Fitting a minibinder to a DUF2249 protein

A methionine on one of the target's helices offers a flexible, nonpolar side chain for a binder to close around. The same site includes a tryptophan, a pair of loop prolines and several glutamates. The target is a DUF2249 domain-containing protein from Pseudomonadota, possibly just one domain of it, and the binder is a helical protein of 94 residues. All structures and verdicts on binding here come from prediction, not measurement.

Target sequence: MTERIIDARWLAPPEPMELTLAALEVLEPGGRLRLLIHREPHMLFSILEEWGYAYLTHANDDGSYDILIWHQGHPAPGSDQTLP

Starting binder: SKEEEKVLKEAEEARRIVLFRLVPISEVYAAFKKAKESEEVRKAKEEYREEQKEPAKKAKEVARKAIAVLEEKIPSAKHYPRIFRFAIKWLDAQ

Structure prediction before any mutation:
Amino acid sequence: MTERIIDARWLAPPEPMELTLAALEVLEPGGRLRLLIHREPHMLFSILEEWGYAYLTHANDDGSYDILIWHQGHPAPGSDQTLP
Amino acid sequence: SKEEEKVLKEAEEARRIVLFRLVPISEVYAAFKKAKESEEVRKAKEEYREEQKEPAKKAKEVARKAIAVLEEKIPSAKHYPRIFRFAIKWLDAQ
Repeated sequence: MTERIIDARWLAPPEPMELTLAALEVLEPGGRLRLLIHREPHMLFSILEEWGYAYLTHANDDGSYDILIWHQGHPAPGSDQTLP
Repeated sequence: SKEEEKVLKEAEEARRIVLFRLVPISEVYAAFKKAKESEEVRKAKEEYREEQKEPAKKAKEVARKAIAVLEEKIPSAKHYPRIFRFAIKWLDAQ
């Protein structure tokens, strides 16, 4: 399982969105994308849901966000347990 | 081809223009959703929506033109039109 990291903290809009969309174009079916961003990306969540991606968001203490993205239908990161 | 490279470069610029408008609008509406309901909030939201009519119209026009060019010149590059179609649909729903 591969994980690619995009550090978009301190980048001005719309660069974080553009970097993320470009990375999603080449994301392997079993791959994961980890996005580091200083602002909560509300529009990105809507895009991910519409385009068939799953994601988990963690708000860091410094106000930045750690967002893990993968293709819907694949196991969530850190979850090897499958519920029937 | 050199023509396709030019078309894609123009599509990337169009995407930047559209996203530059779309992202801040989405953040403002997210803030309205979190605010307590009140007549003041309702008025502010309607005023903001009115203020965004012309910028949104321009962004949708940029998106429509980009879709038309991409479909005519590079029909195989299906991933590029997706963001433009998303943007138009989202702005229309506001």

The binder meets the target with helices 1 and 3. The first mutant changes Ala30 to Leu in helix 1, and computed binding holds level. Either side chain rests against target His42, so the extra bulk finds no new partner. The starting binder remains the working design, which is replaced only when a mutant outperforms it.

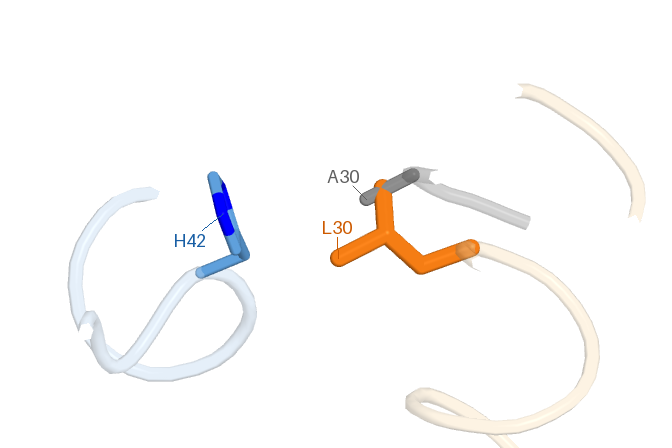
Ala30 to Leu beside target His42, with the old side chain in gray, the new one in orange and the target's residues in blue. The close-ups each come from a single predicted structure, whose polar contacts are dashed; the description keeps to bonds found in a majority of the models.

Shortening Glu27 to Asp, also in helix 1, comes out ahead in the prediction and is kept. Glutamate forms a salt bridge with target Arg39, whereas aspartate only grazes Arg39, Glu40 and His42 in this model. Meanwhile binder Ser26 gains a hydrogen bond to the backbone of target Met43, suggesting that the shorter side chain lets the helix settle more favorably.

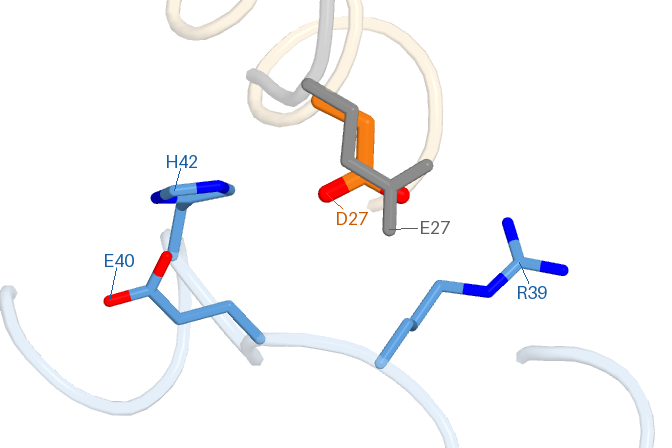
Glu27 to Asp with target Arg39, Glu40 and His42.

With Tyr80 to His in helix 3, computed binding goes down sharply, and the mutant cannot be placed reliably on the target. The tyrosine has no lasting target contact, so the contacts do not explain the loss. Its ring may support the binder's own fold.

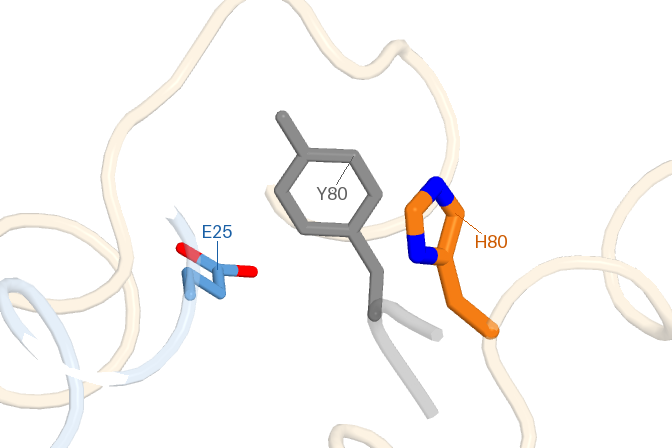
Tyr80 to His with target Glu25.

Changing Leu19 to Lys in helix 1 scores far below the working design. Leucine lies against target Pro14 and Met17, while the lysine mutant's position is uncertain. A likely reason is the cost of stripping water from a charged group to set it on a nonpolar surface.

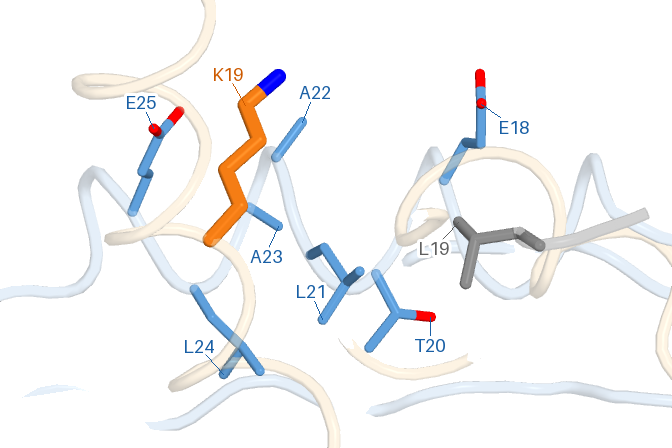
Leu19 to Lys, laid onto the earlier design's pose, with target residues including Glu18, Leu21 and Glu25.

The Phe86 to Arg mutant underperforms badly in silico. From helix 3, the phenyl ring spreads across target Met43, Ser46, Ile47 and Glu50, and with arginine no dependable arrangement emerges. Although arginine could in principle pair with Glu50, it apparently cannot replace that broad hydrophobic packing.

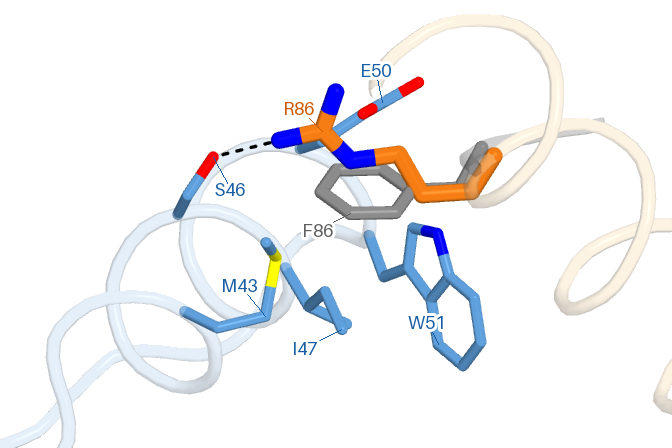
Phe86 to Arg with target Met43, Ser46, Ile47, Glu50 and Trp51.

Computed binding goes up with Pro24 to Phe, and this substitution joins the working design. Neither residue steadily touches the target. Nearby, however, binder Leu19 now reaches target Leu21 and binder Val23 meets target Met43, while binder Arg15 loses a salt bridge to target Glu18. Proline lacks the backbone NH needed for helical hydrogen bonding, so replacing it plausibly changes how helix 1 presents its side chains.

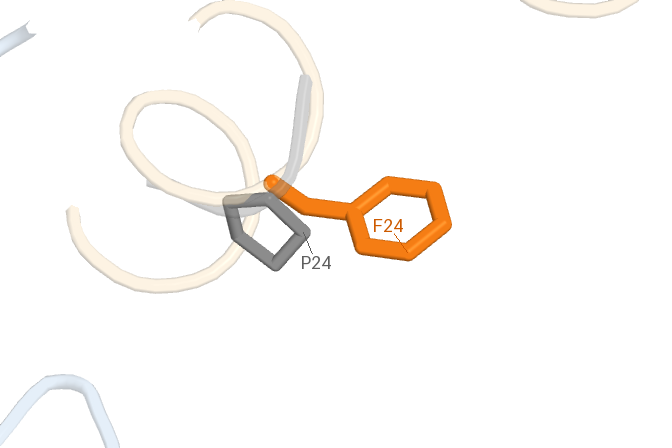
Pro24 to Phe, with no target residue near enough to draw.

Next door, Val23 to Phe comes out far behind in the prediction. The valine's contact with target Met43 gives way to contacts with Pro13 and Met17. These are chemically suitable partners for a ring, so the trouble is probably its size.

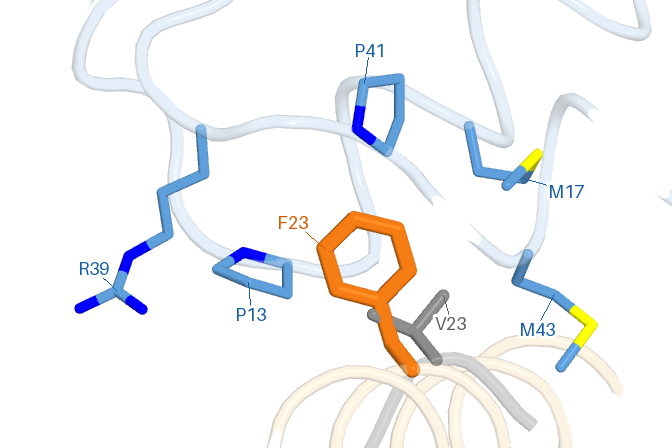
Val23 to Phe with target Pro13, Met17, Arg39, Pro41 and Met43.

Phe20 to Tyr, in helix 1, scores about even with the working design. Phenylalanine covers Pro13 and Pro14 in a target loop, while tyrosine keeps only Pro13. The added hydroxyl brings no evident benefit.

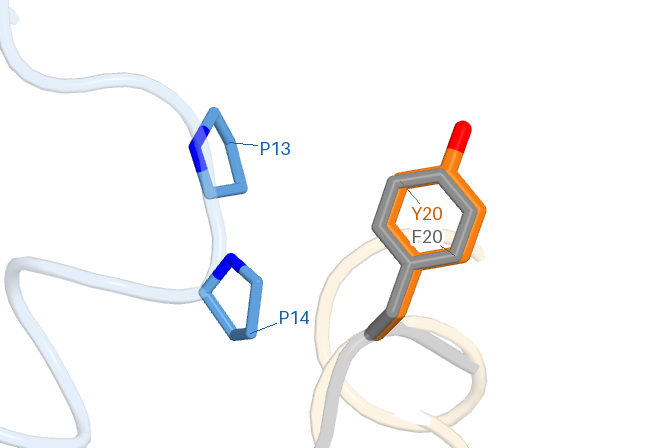
Phe20 to Tyr with target Pro13 and Pro14.

Combining Val7 to Ile, Phe20 to Tyr and Ile88 to Val leaves computed binding essentially unchanged. This time the tyrosine lies against both target prolines, so that detail seems to matter little. Binder positions 7 and 88, in helices 1 and 3, have no persistent target partner before or after.

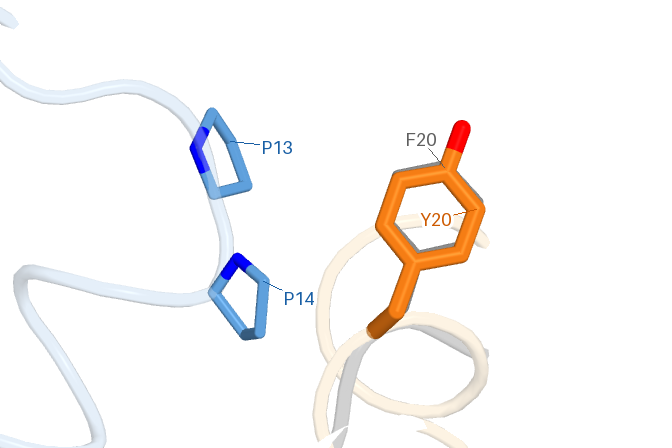
Phe20 to Tyr in the combined mutant, with target Pro13 and Pro14.

Exchanging Val28 to Thr makes no real difference in silico. The substitution puts a hydroxyl in place of a methyl at a helix 1 position where neither residue engages the target.

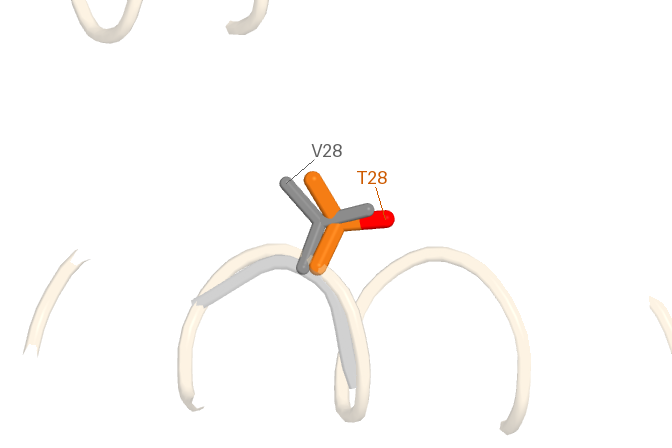
Val28 to Thr, with no target residue within drawing range.

The charge reversal Glu12 to Lys ends roughly tied in the prediction. A lysine in helix 1 might be expected to attract target Glu18, but both side chains merely brush it, presumably too loosely for charge to count.

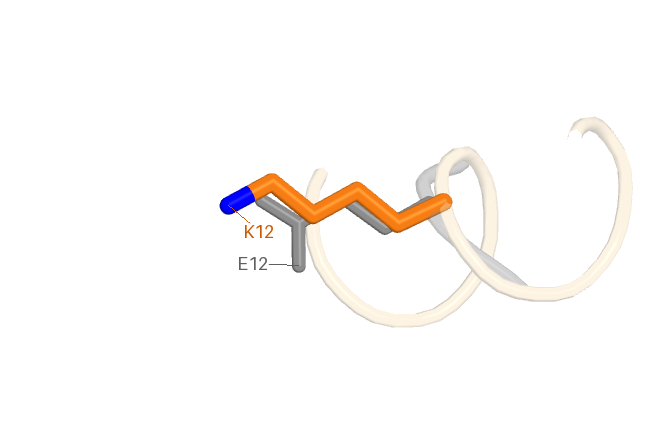
Glu12 to Lys, with no target residue close enough to show.

A mutant carrying Arg15 to Gln, Phe20 to Leu and Arg82 to Lys outperforms the working design in silico and takes its place. Gln15 lightly touches target Glu18, where arginine no longer has a steady contact. Leu20 preserves the packing on target Pro13 and Pro14, and Lys82 in helix 3 preserves that on target Trp51. Elsewhere, binder His79 settles against target Leu21 and Glu25, and binder Val23 draws back from target Met43. Because the substitutions arrive together, none can be credited alone.

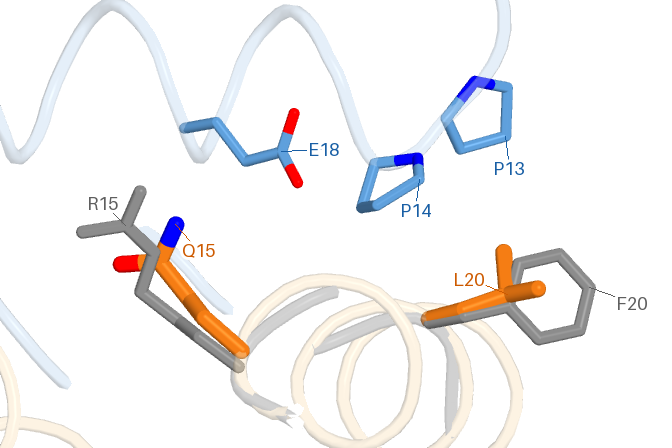
Phe20 to Leu and Arg15 to Gln with target Pro13, Pro14 and Glu18.

When Leu19 to Asn, Asp27 to Asn and Lys82 to Glu are combined, computed binding goes down steeply, and the binder docks differently. In the working design, Leu19 nestles among target Pro14, Met17, Glu18 and Leu21, Asp27 by now forms a salt bridge with target Arg39, and Lys82 leans on target Trp51. All of this is lost, and Asn27 instead skims target Leu21, Ala22 and Glu25. The result echoes the lysine at position 19, although any of these substitutions could contribute.

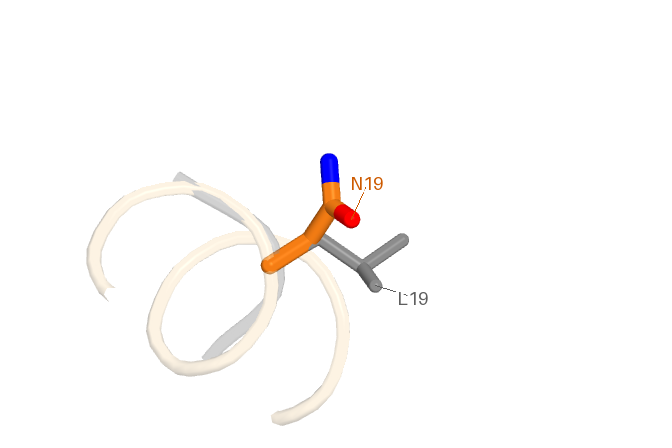
Leu19 to Asn, with the old binder laid onto the new pose and no target residue near enough to draw.

Val23 to Trp scores below the working design. Valine only just reaches target Pro13, Met17, Arg39 and Met43, whereas tryptophan presses against Pro13, Met17, Arg39 and Pro41. As with phenylalanine, added contact does not mean a better fit, perhaps because a large ring props the helix away from the target.

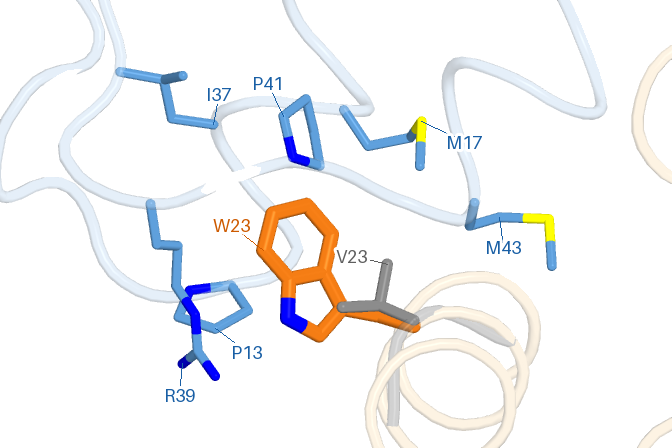
Val23 to Trp with target Pro13, Met17, Ile37, Arg39, Pro41 and Met43.

Together, Ser26 to Val, Asp27 to Glu and Ile74 to Leu come out behind in the prediction. Valine touches target His42 and Met43 but has no hydroxyl, and the serine's hydrogen bond to the Met43 backbone disappears. Glu27 trades the salt bridge with target Arg39 for glancing contacts, and binder Leu19 loses target Leu21. Position 74, in a binder loop, has no steady target contact either way. The lost polar interactions are a plausible cause, though not an isolated one.

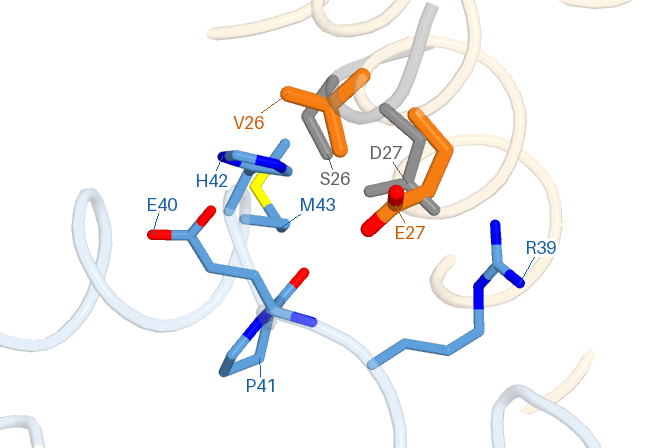
Ser26 to Val and Asp27 to Glu with target Arg39, Glu40, Pro41, His42 and Met43.

With Lys82 to Met, computed binding stays about where it is. Both side chains lie on target Trp51, as arginine does, which suggests that the indole ring needs a long partner more than a positive charge.

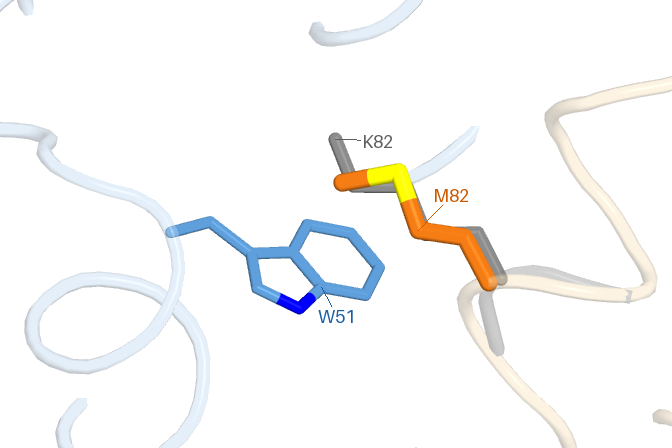
Lys82 to Met with target Trp51.

Lys45 to Leu performs on a par with the working design in silico. The position is in helix 2, and neither residue holds a contact with the target.

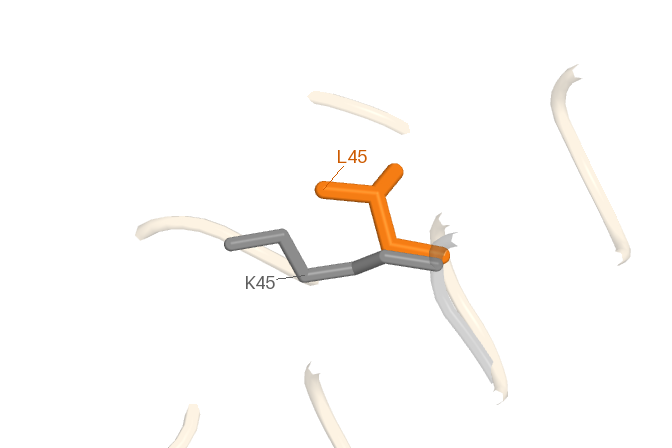
Lys45 to Leu, with no target residue close enough to appear.

Changing Leu22 to Ile in helix 1 leaves the prediction much the same. Both isomers sit against target Met43, and although binder Val23 regains its own contact with that methionine, no advantage follows. Leucine stays.

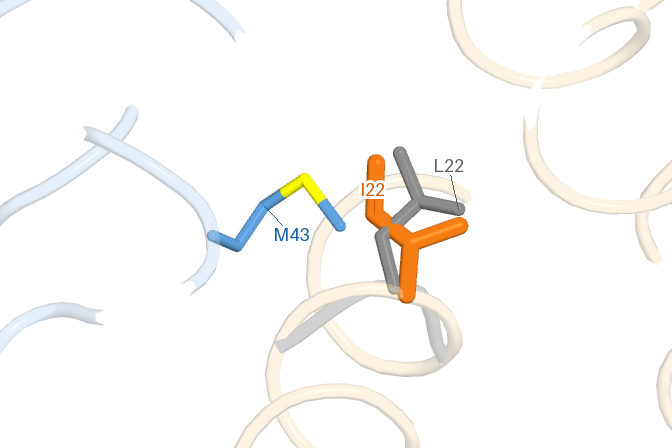
Leu22 to Ile with target Met43.

The best design overall carries Arg15 to Gln, Phe20 to Leu, Pro24 to Phe, Glu27 to Asp and Arg82 to Lys. It comes out far ahead of the starting binder in the prediction, and its interface is modelled with confidence.

Final binder: SKEEEKVLKEAEEAQRIVLLRLVFISDVYAAFKKAKESEEVRKAKEEYREEQKEPAKKAKEVARKAIAVLEEKIPSAKHYPKIFRFAIKWLDAQ

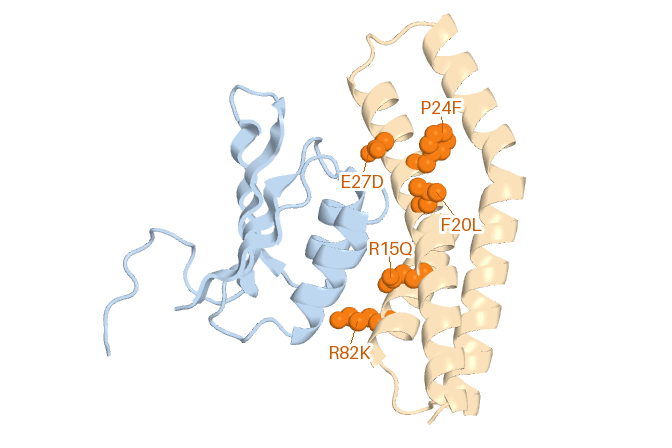
The whole final complex, with the target in pale blue, the binder in pale orange and the side chains that differ from the start as orange spheres.

The predictions favor a binder that surrounds target Met43 with nonpolar side chains: Leu or Ile at 22, Trp at 90 and Phe at 86, whose ring also covers target Ser46, Ile47 and Glu50. They favor Leu19 against target Pro14, Met17 and Leu21, and a leucine or aromatic residue at 20 over the target's loop prolines. Target Trp51 is met by binder Ile83 and a long side chain at 82, which need not be charged.

Among polar residues, the favored pair is Ser26, bonded to the target's Met43 backbone, and Asp27, facing target Arg39. The final model also shows a salt bridge from binder Lys89 to target Glu50, whose contribution is untested. At 24, Phe is preferred to Pro, and at 80, Tyr to His, even without steady target contact. The predictions argue against a charged residue at 19, and probably any polar one, against arginine at 86, and against large aromatic rings at 23.